Student: How can an antibody grip a surface that mixes oily side chains with charges of both signs?

Tutor: It has to cover the nonpolar patches while giving any polar group it buries a partner. Our target is ferrous iron transport protein A from Limisphaerales. All structures and outcomes here are model predictions, so experiments might show something different.

Student: These are the starting sequences.

Target: MRKKSHSVVRDLKECPHPDVCPLAHCLAGTSARIKRLSVTPDVAERLREMGVFEEQEVRLVLQGNNIICKVCNARVGISKRLAEHILVKPVNGAAKATD

Antibody Fv: VH: DVQLQESGPSLVKPSQTLSLTCSVTGDSIELDFWSWIRKFPGNRLEYMGYVFKEDQTYYNPSLKSRISITRDTSKNQYYLDLNSVTTEDTATYYCANLMLEYWGQGTLVTVSA VL: DIVLTQSPATLSVTPGNSVSLSCRASQSISDALHWYQQKSHESPRLLIKYASERESGIPSRFRGRGRGTRFRLSINSVETEDFGMYFCQQSNSSNLTFGGGTKLEIK

Modelled complex:
């Protein structure tokens, strides 16, 4: 574990892209825009079919072992592990959770 | 803590079906992709495929005529079936999540007459 | 399939010295290259994801670099617990593939 992890955005040592961070680390109640699906092409397509695609705005409804996001008028569930590979940018001052 | 554990027979006869179970504890399998990987003698690793919700799958093309990966969320388990095995299917079989961050301990399956 | 070629096949090193392991891809895989350690009688353990990002809990002596077709894993000041097999793995294609491995052994 890295020493310094007290920022609103993921610690520099844990987040090599400071303008984006994993969806898994966003706080419930925040909104974020999907920037990259860091998965295989086949898995990315299955995520897009669920509404989880580049530039889509999502609102984090629930965070735990599973992540529930609101996408337009629908709720989408994915595991926290999978959400580690969905890179997002906070919207309008949205904060991310750090462990 | 998420843990994965493979189970099934350690010896299978040629031409039969190799069937393995991965039991997952510490998290639900419902909303993730779950994989099988095997390691042959001589340290060669081969990705076999995954299963996702609604039985969506991906299979390694070299295996696609023989492989089936399924899941049962009520038991929090997923399964590998490999048909028509030969001695070349002798390997240590691992279950893992999609991005191969968590692995089971592995189970050696020997295919021998 | 994307072929990953690891070299050398075996590295003998005295604890305390540093080593570098190589992985070359048959085509560009951007940064979708991951490194695993597998000790005897254990399952693989993820060390580095996306070429350079250390997995949580991995000591800082492990460092990855590379992009495109050429990747390296460096281990500074090798410790006795580091001996074992090291594999690279790509996720740029849906058919994930692994390198043939480098065995790190005590000199």
């Amino acid at each position: 574990m890295r020493k310094k992890s007290h920022s609103v955005v993921r610690d520099l040592k844990e987040c090599p892209h400071p303008d984006v961070c994993p969806l898994a680390h966003c706080l419930a109640g925040t909104s974020a825009r999907i920037k990259r699906l860091s998965v295989t092409p086949d898995v990315a397509e299955r995520l897009r079919e669920m509404g989880v695609f580049e530039e889509q705005e999502v609102r984090l409804v629930l965070q735990g072992n599973n992540i529930i996001c609101k996408v337009c008028n629908a709720r989408v569930g994915i595991s926290k592990r999978l959400a580690e590979h969905i890179l997002v940018k906070p919207v309008n001052g949205a904060a991310k959770a750090t462990d | 803590d998420v843990q994965l554990q493979e189970s099934g027979p350690s010896l299978v006869k040629p031409s039969q079906t190799l069937s393995l179970t991965c039991s997952v504890t510490g998290d639900s399998i419902e909303l993730d992709f779950w994989s099988w990987i095997r390691k042959f003698p001589g340290n060669r690793l081969e990705y076999m495929g995954y299963v996702f919700k609604e039985d969506q799958t991906y299979y390694n093309p070299s295996l696609k005529s023989r492989i089936s990966i399924t899941r049962d969320t009520s038991k929090n388990q997923y399964y590998l079936d490999l048909n028509s095995v030969t001695t070349e299917d002798t390997a240590t079989y691992y279950c893992a999540n999609l991005m191969l961050e968590y692995w089971g301990q592995g189970t050696l399956v020997t295919v021998s007459a | 399939d994307i072929v990953l070629t690891q070299s050398p096949a075996t590295l003998s090193v005295t604890p305390g010295n540093s080593v570098s392991l190589s992985c070359r891809a048959s085509q560009s895989i951007s940064d979708a290259l991951h490194w695993y350690q597998q000790k005897s009688h254990e399952s693989p353990r993820l060390l580095i994801k996306y070429a350079s990002e250390r997995e949580s809990g991995i000591p800082s002596r492990f460092r990855g670099r590379g992009r495109g077709t050429r990747f390296r894993l460096s281990i500074n000041s090798v410790e006795t617990e580091d001996f074992g097999m090291y594999f690279c793995q790509q996720s740029n294609s849906s058919n994930l593939t692994f390198g043939g491995g480098t065995k790190l052994e005590i000199k």

Tutor: Numbering runs sequentially along each chain. H: marks the heavy chain, L: the light chain, and target residues have no prefix. Each mutant is built on the current lead and compared with it.

Student: Would H:Leu31Phe + L:Ser91Asp be a gain or a loss for binding?

Tutor: A predicted loss. In CDR-H1, the ring keeps leucine's contacts with Asn66, Gly77 and Ile78 and its backbone hydrogen bond to Ser79. However, H:Tyr50 loses its bond to Arg46, and L:Asp91 puts an unpartnered charge near Thr40, which may be costly.

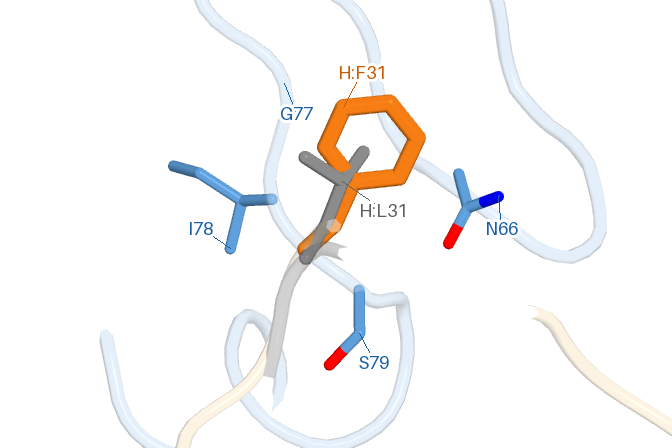
H:Leu31Phe beside Asn66, Gly77, Ile78 and Ser79, with the old side chain gray, the new orange and target residues blue. The close-ups each come from a single predicted structure, whose polar contacts are dashed; some don't hold up in repeat predictions, and the text doesn't count them.

Student: Any binding benefit from H:Asp27Gly + H:Gln56Phe?

Tutor: None, it's a predicted liability. Phenylalanine in CDR-H2 still lies against Arg46 but cannot make glutamine's hydrogen bond. Glycine also gives up a faint contact with Asn65 and Asn66.

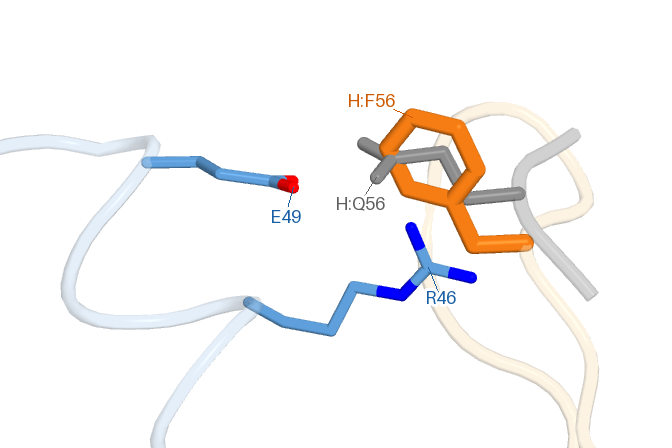
H:Gln56Phe with Arg46 and Glu49.

Student: Does L:Tyr50Leu + L:Ser91Asn retain, exceed or fall short of the lead's binding?

Tutor: It's predicted to retain it, so the lead stays. Leucine in CDR-L2 loses tyrosine's hydrogen bond to the Ser38 backbone, and L:Asn91 only grazes the target. New salt bridges from H:Asp27 and H:Asp32 to Arg81 may compensate.

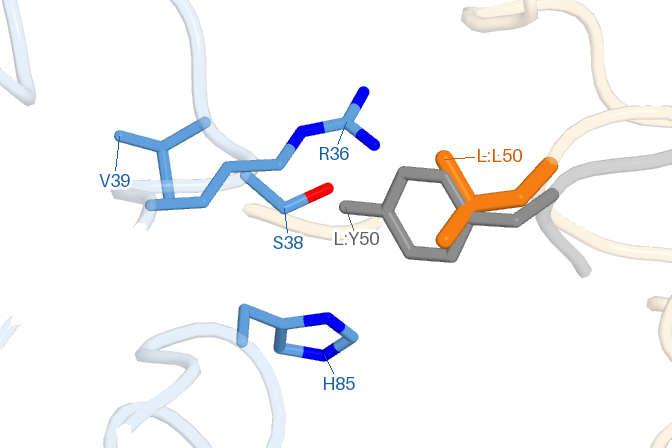
L:Tyr50Leu with Arg36, Ser38, Val39 and His85.

Student: Is H:Tyr102Met + L:Asn92Gly an upgrade?

Tutor: Yes, a predicted upgrade, and it becomes the current lead. Methionine in CDR-H3 rests against Arg81 without tyrosine's hydrogen bond, while CDR-L3 position 92 skims Pro41 as before. A flexible side chain might fit Arg81 better, or glycine might relax its loop, but the contacts don't settle it.

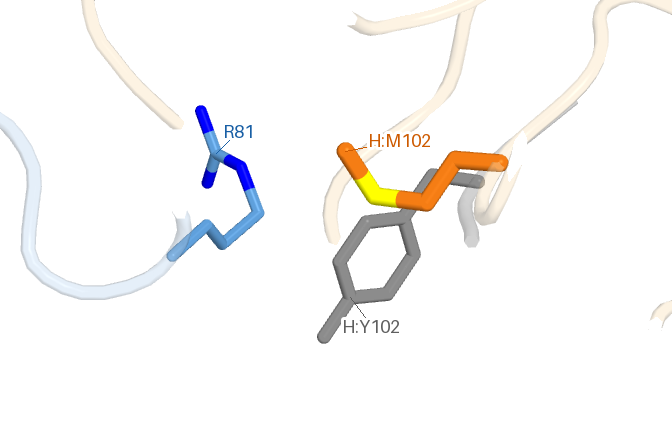
H:Tyr102Met next to Arg81.

Student: Gain or loss with H:Met102Tyr + L:Ser91Ala?

Tutor: A large predicted loss. Tyrosine returns to Arg81 without its earlier hydrogen bond, and H:Val2 and H:Asp27 also settle against that arginine. Alanine, like serine, only brushes Val39, Thr40 and Pro41. Little here explains such a drop.

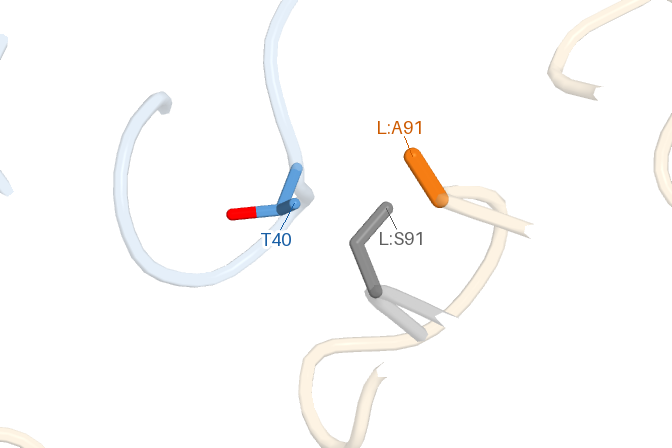
L:Ser91Ala near Thr40.

Student: Does H:Glu101Lys + L:Leu96Ile bring any benefit?

Tutor: No, it's expected to weaken binding. Glutamate in CDR-H3 hydrogen-bonds to His85, whereas lysine finds no stable partner. Isoleucine keeps leucine's contact with Thr40, so the charge reversal is the likelier cause.

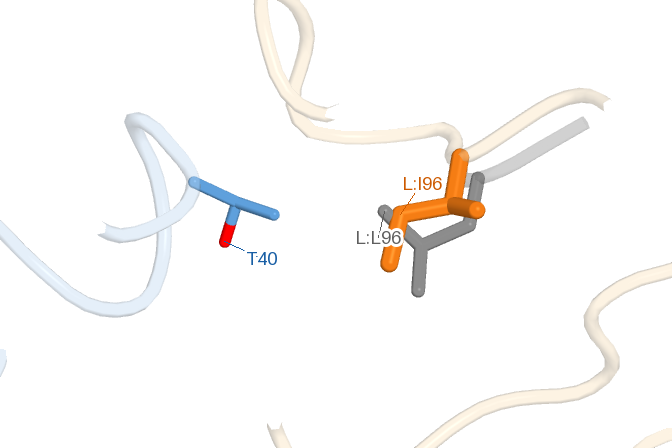
L:Leu96Ile against Thr40.

Student: Does H:Phe52Lys + L:Ser94Leu match the lead, exceed it or fall short?

Tutor: It falls far short in the prediction, which yields no reliable binding arrangement. In the lead, H:Phe52 covers Met50 and L:Ser94 hydrogen-bonds to the Asp42 backbone. Putting a charge by methionine and a greasy group by aspartate could spoil both spots.

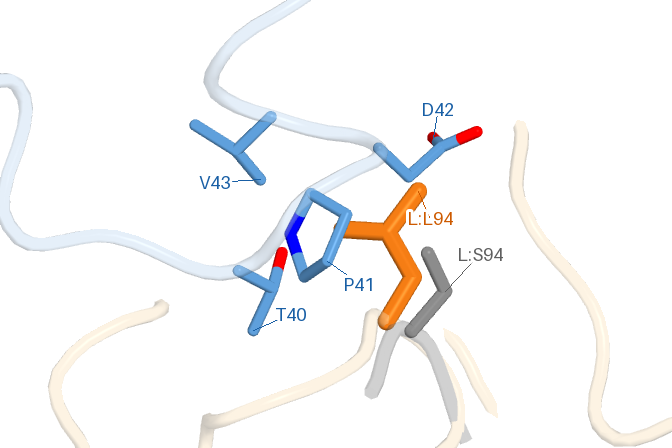
L:Ser94Leu laid onto the lead's pose, with Thr40, Pro41, Asp42 and Val43.

Student: Is H:Asp32Glu + L:Ser91Asp an upgrade?

Tutor: No, a steep predicted downgrade. Glutamate preserves the CDR-H1 hydrogen bond to Ser79 and salt bridge to Arg81, and position 91 remains marginal, so the contacts give no clear cause. Both mutants containing L:Asp91 lose ground, perhaps because its charge is partly buried.

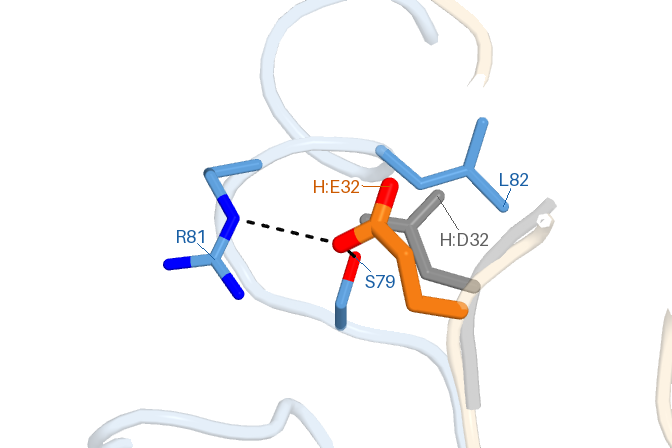
H:Asp32Glu with Ser79, Arg81 and Leu82.

Student: Would H:Leu31Tyr + H:Lys53Trp be a gain or a loss?

Tutor: A heavy loss, by prediction. Tyrosine keeps leucine's contacts and adds packing on Ser79, while tryptophan keeps lysine's contact with Met50 and reaches Gly77. Two large rings by the same strand may crowd it.

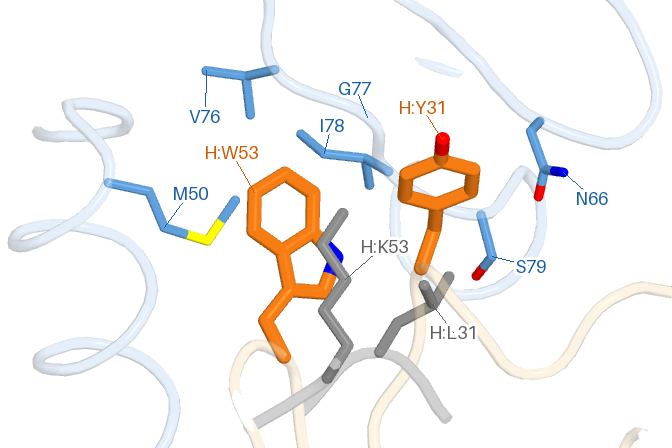
H:Leu31Tyr + H:Lys53Trp around Met50, Asn66, Gly77, Ile78 and Ser79.

Student: Any benefit from L:Ala32Arg + L:Ser94Ala?

Tutor: No predicted benefit or harm, so neither is kept. Arginine in CDR-L1 reaches the Leu37 and Val39 backbones, making hydrogen bonds where alanine had no contact, but it nears the like-charged Arg36. L:Ala94 drops the bond to Asp42. These effects plausibly cancel.

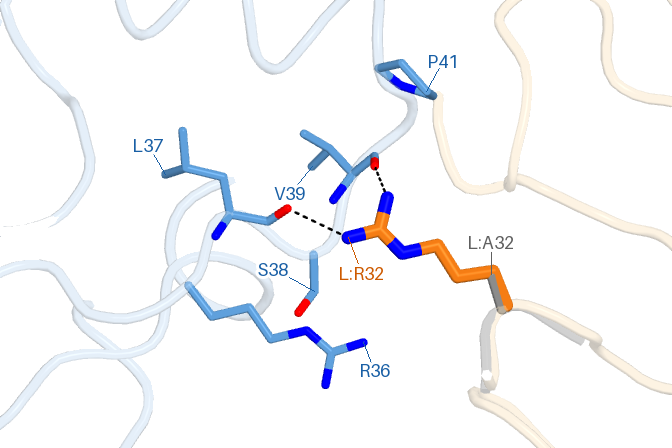
L:Ala32Arg with Arg36, Leu37, Ser38 and Val39.

Student: Does H:Asp32Thr + L:Leu96Phe retain the lead's binding?

Tutor: It's computed to fall far short. Threonine holds Ser79 but cannot form the Arg81 salt bridge. Phenylalanine still meets Thr40, though its bulk may help cause a shift in the antibody's position. H:Tyr50 and H:Thr57 lose their bonds to Arg46, and H:Glu101 approaches the like-charged Glu84.

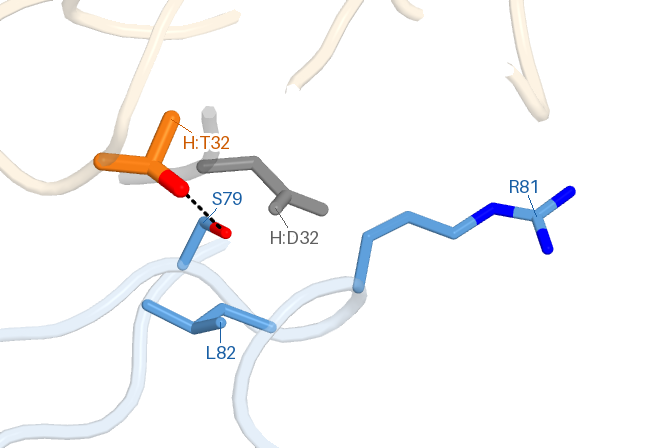
H:Asp32Thr with Ser79, Arg81 and Leu82.

Student: Is H:Met102Tyr + L:Ser94Ala an upgrade?

Tutor: No, a predicted downgrade. Tyrosine again takes methionine's place against Arg81, and alanine touches Asp42 without serine's hydrogen bond. This time L:Ala94 comes with no new bonds that might offset it.

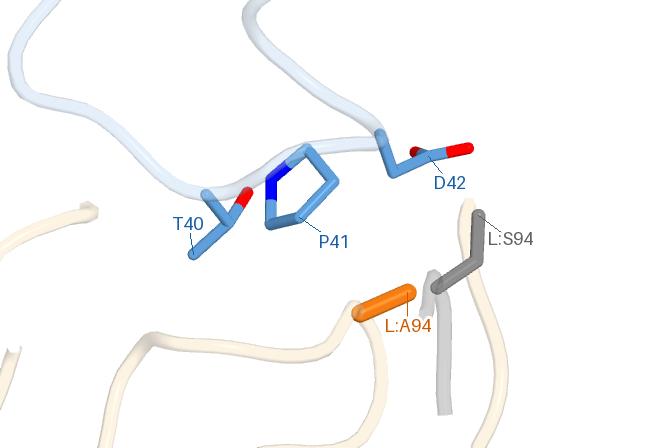
L:Ser94Ala beside Thr40, Pro41 and Asp42.

Student: Is H:Tyr50Arg + L:Glu53Thr a gain or a loss?

Tutor: A predicted gain, making this the current lead. Tyrosine in CDR-H2 hydrogen-bonded to Asp42 and Arg46. Arginine instead forms a salt bridge with Asp42 and a hydrogen bond with Thr40, still resting on Val43. Arg46 loses H:Thr57 and has H:Lys53 uncomfortably close, but pairs with H:Glu54. Better charge matching probably helps, although L:Thr53, which stays off the target, may contribute indirectly.

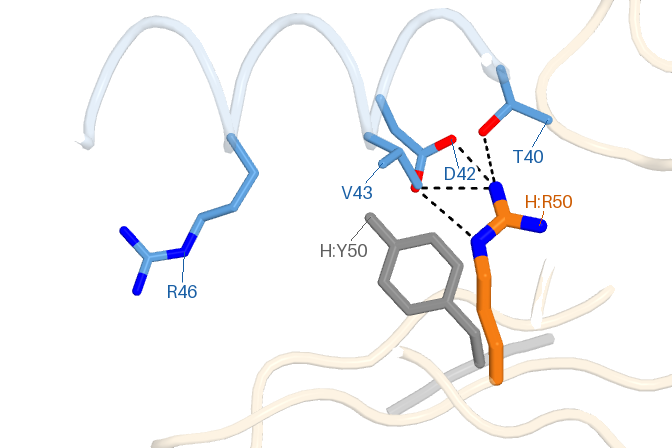
H:Tyr50Arg with Thr40, Asp42, Val43 and Arg46.

Student: Any benefit from H:Gln56Asn + H:Met102Tyr?

Tutor: No benefit and no harm are predicted, and the lead stands. The shorter asparagine loses the hydrogen bond to Arg46, but H:Lys53 no longer crowds that arginine, possibly compensating. Tyrosine lies against Arg81 as methionine did, so it isn't always costly.

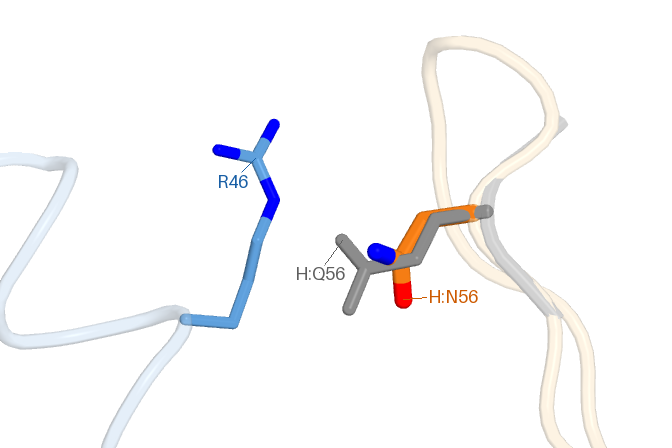
H:Gln56Asn near Arg46.

Student: Does H:Tyr58Trp + H:Glu101Gly retain, exceed or fall short of the lead?

Tutor: It's predicted to fall far short, with no trustworthy complex emerging. In the lead, H:Tyr58 hardly reaches Asp42, while H:Glu101 bonds to His85. Glycine removes that bond and may loosen CDR-H3, though tryptophan's bulk could also matter.

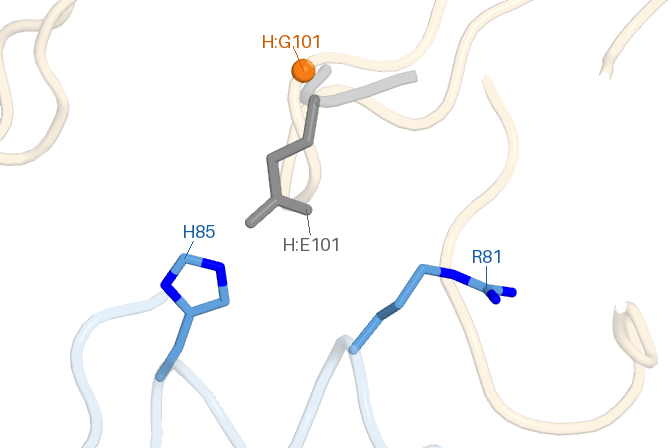
H:Glu101Gly with Arg81 and His85.

Student: Is L:Asp31Pro + L:Tyr50Arg an upgrade?

Tutor: No, a severe predicted downgrade. Proline removes the CDR-L1 salt bridge to Arg36. Arginine keeps a hydrogen bond to His85 but loses tyrosine's packing there and its hold on Ser38, and L:Ser94 loses its bond to the Asp42 backbone. Making the binder more positive near Arg36 probably adds to the cost.

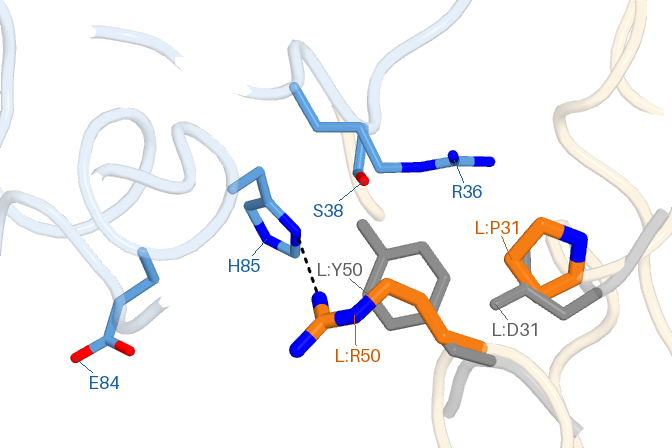
L:Asp31Pro + L:Tyr50Arg with Arg36, Ser38, Glu84 and His85.

Student: Would H:Asn97Ser + L:Gly92Pro be a gain or a loss?

Tutor: A predicted loss. Asparagine in CDR-H3 leans on Arg81, and serine seems too short to reach. Proline only grazes Pro41, as glycine did, but may distort CDR-L3. The L:Asp31 salt bridge to Arg36 and the H:Arg50 contact with Val43 also disappear.

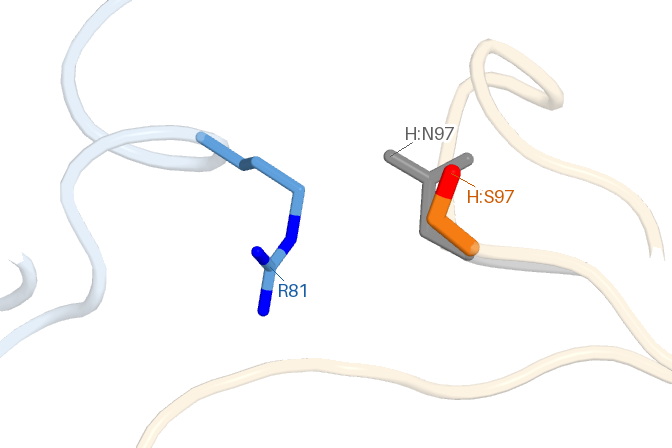
H:Asn97Ser near Arg81.

Student: Which design comes out best overall?

Tutor: The one carrying H:Tyr102Met + L:Asn92Gly and H:Tyr50Arg + L:Glu53Thr. It's predicted to bind far better than the start, with a confidently modelled interface.

Final design: VH: DVQLQESGPSLVKPSQTLSLTCSVTGDSIELDFWSWIRKFPGNRLEYMGRVFKEDQTYYNPSLKSRISITRDTSKNQYYLDLNSVTTEDTATYYCANLMLEMWGQGTLVTVSA VL: DIVLTQSPATLSVTPGNSVSLSCRASQSISDALHWYQQKSHESPRLLIKYASTRESGIPSRFRGRGRGTRFRLSINSVETEDFGMYFCQQSGSSNLTFGGGTKLEIK

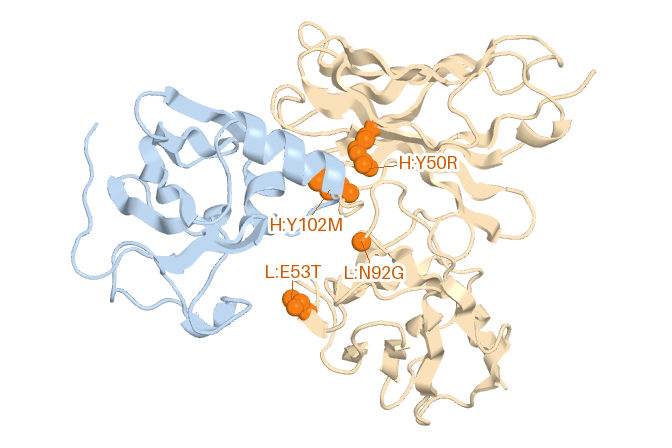
The final complex, with the target pale blue, the binder pale orange and changed side chains as orange spheres.

Student: So what does this target want from a binder?

Tutor: The predictions favor a nonpolar core surrounded by matched charges. H:Phe33, H:Phe52 and H:Leu98 cover Val43, Met50 and Leu82 on the helices. H:Leu31 lies along the strand and pairs its backbone with Ser79, while H:Met102 and H:Asn97 rest against Arg81.

The target's arginines suit acidic partners: H:Asp27 and H:Asp32 for Arg81, H:Glu54 for Arg46, and L:Asp31 for Arg36. Asp42 suits the positive H:Arg50 and the small hydroxyl of L:Ser94, and His85 suits hydrogen bonds from H:Glu101 and L:Tyr50.

Since mutations came in pairs, individual effects remain inferences. Still, the predictions argue against aromatic rings at H:31, aspartate at L:91, a charge in place of H:Phe52, and removing the acids at H:32, H:101 or L:31.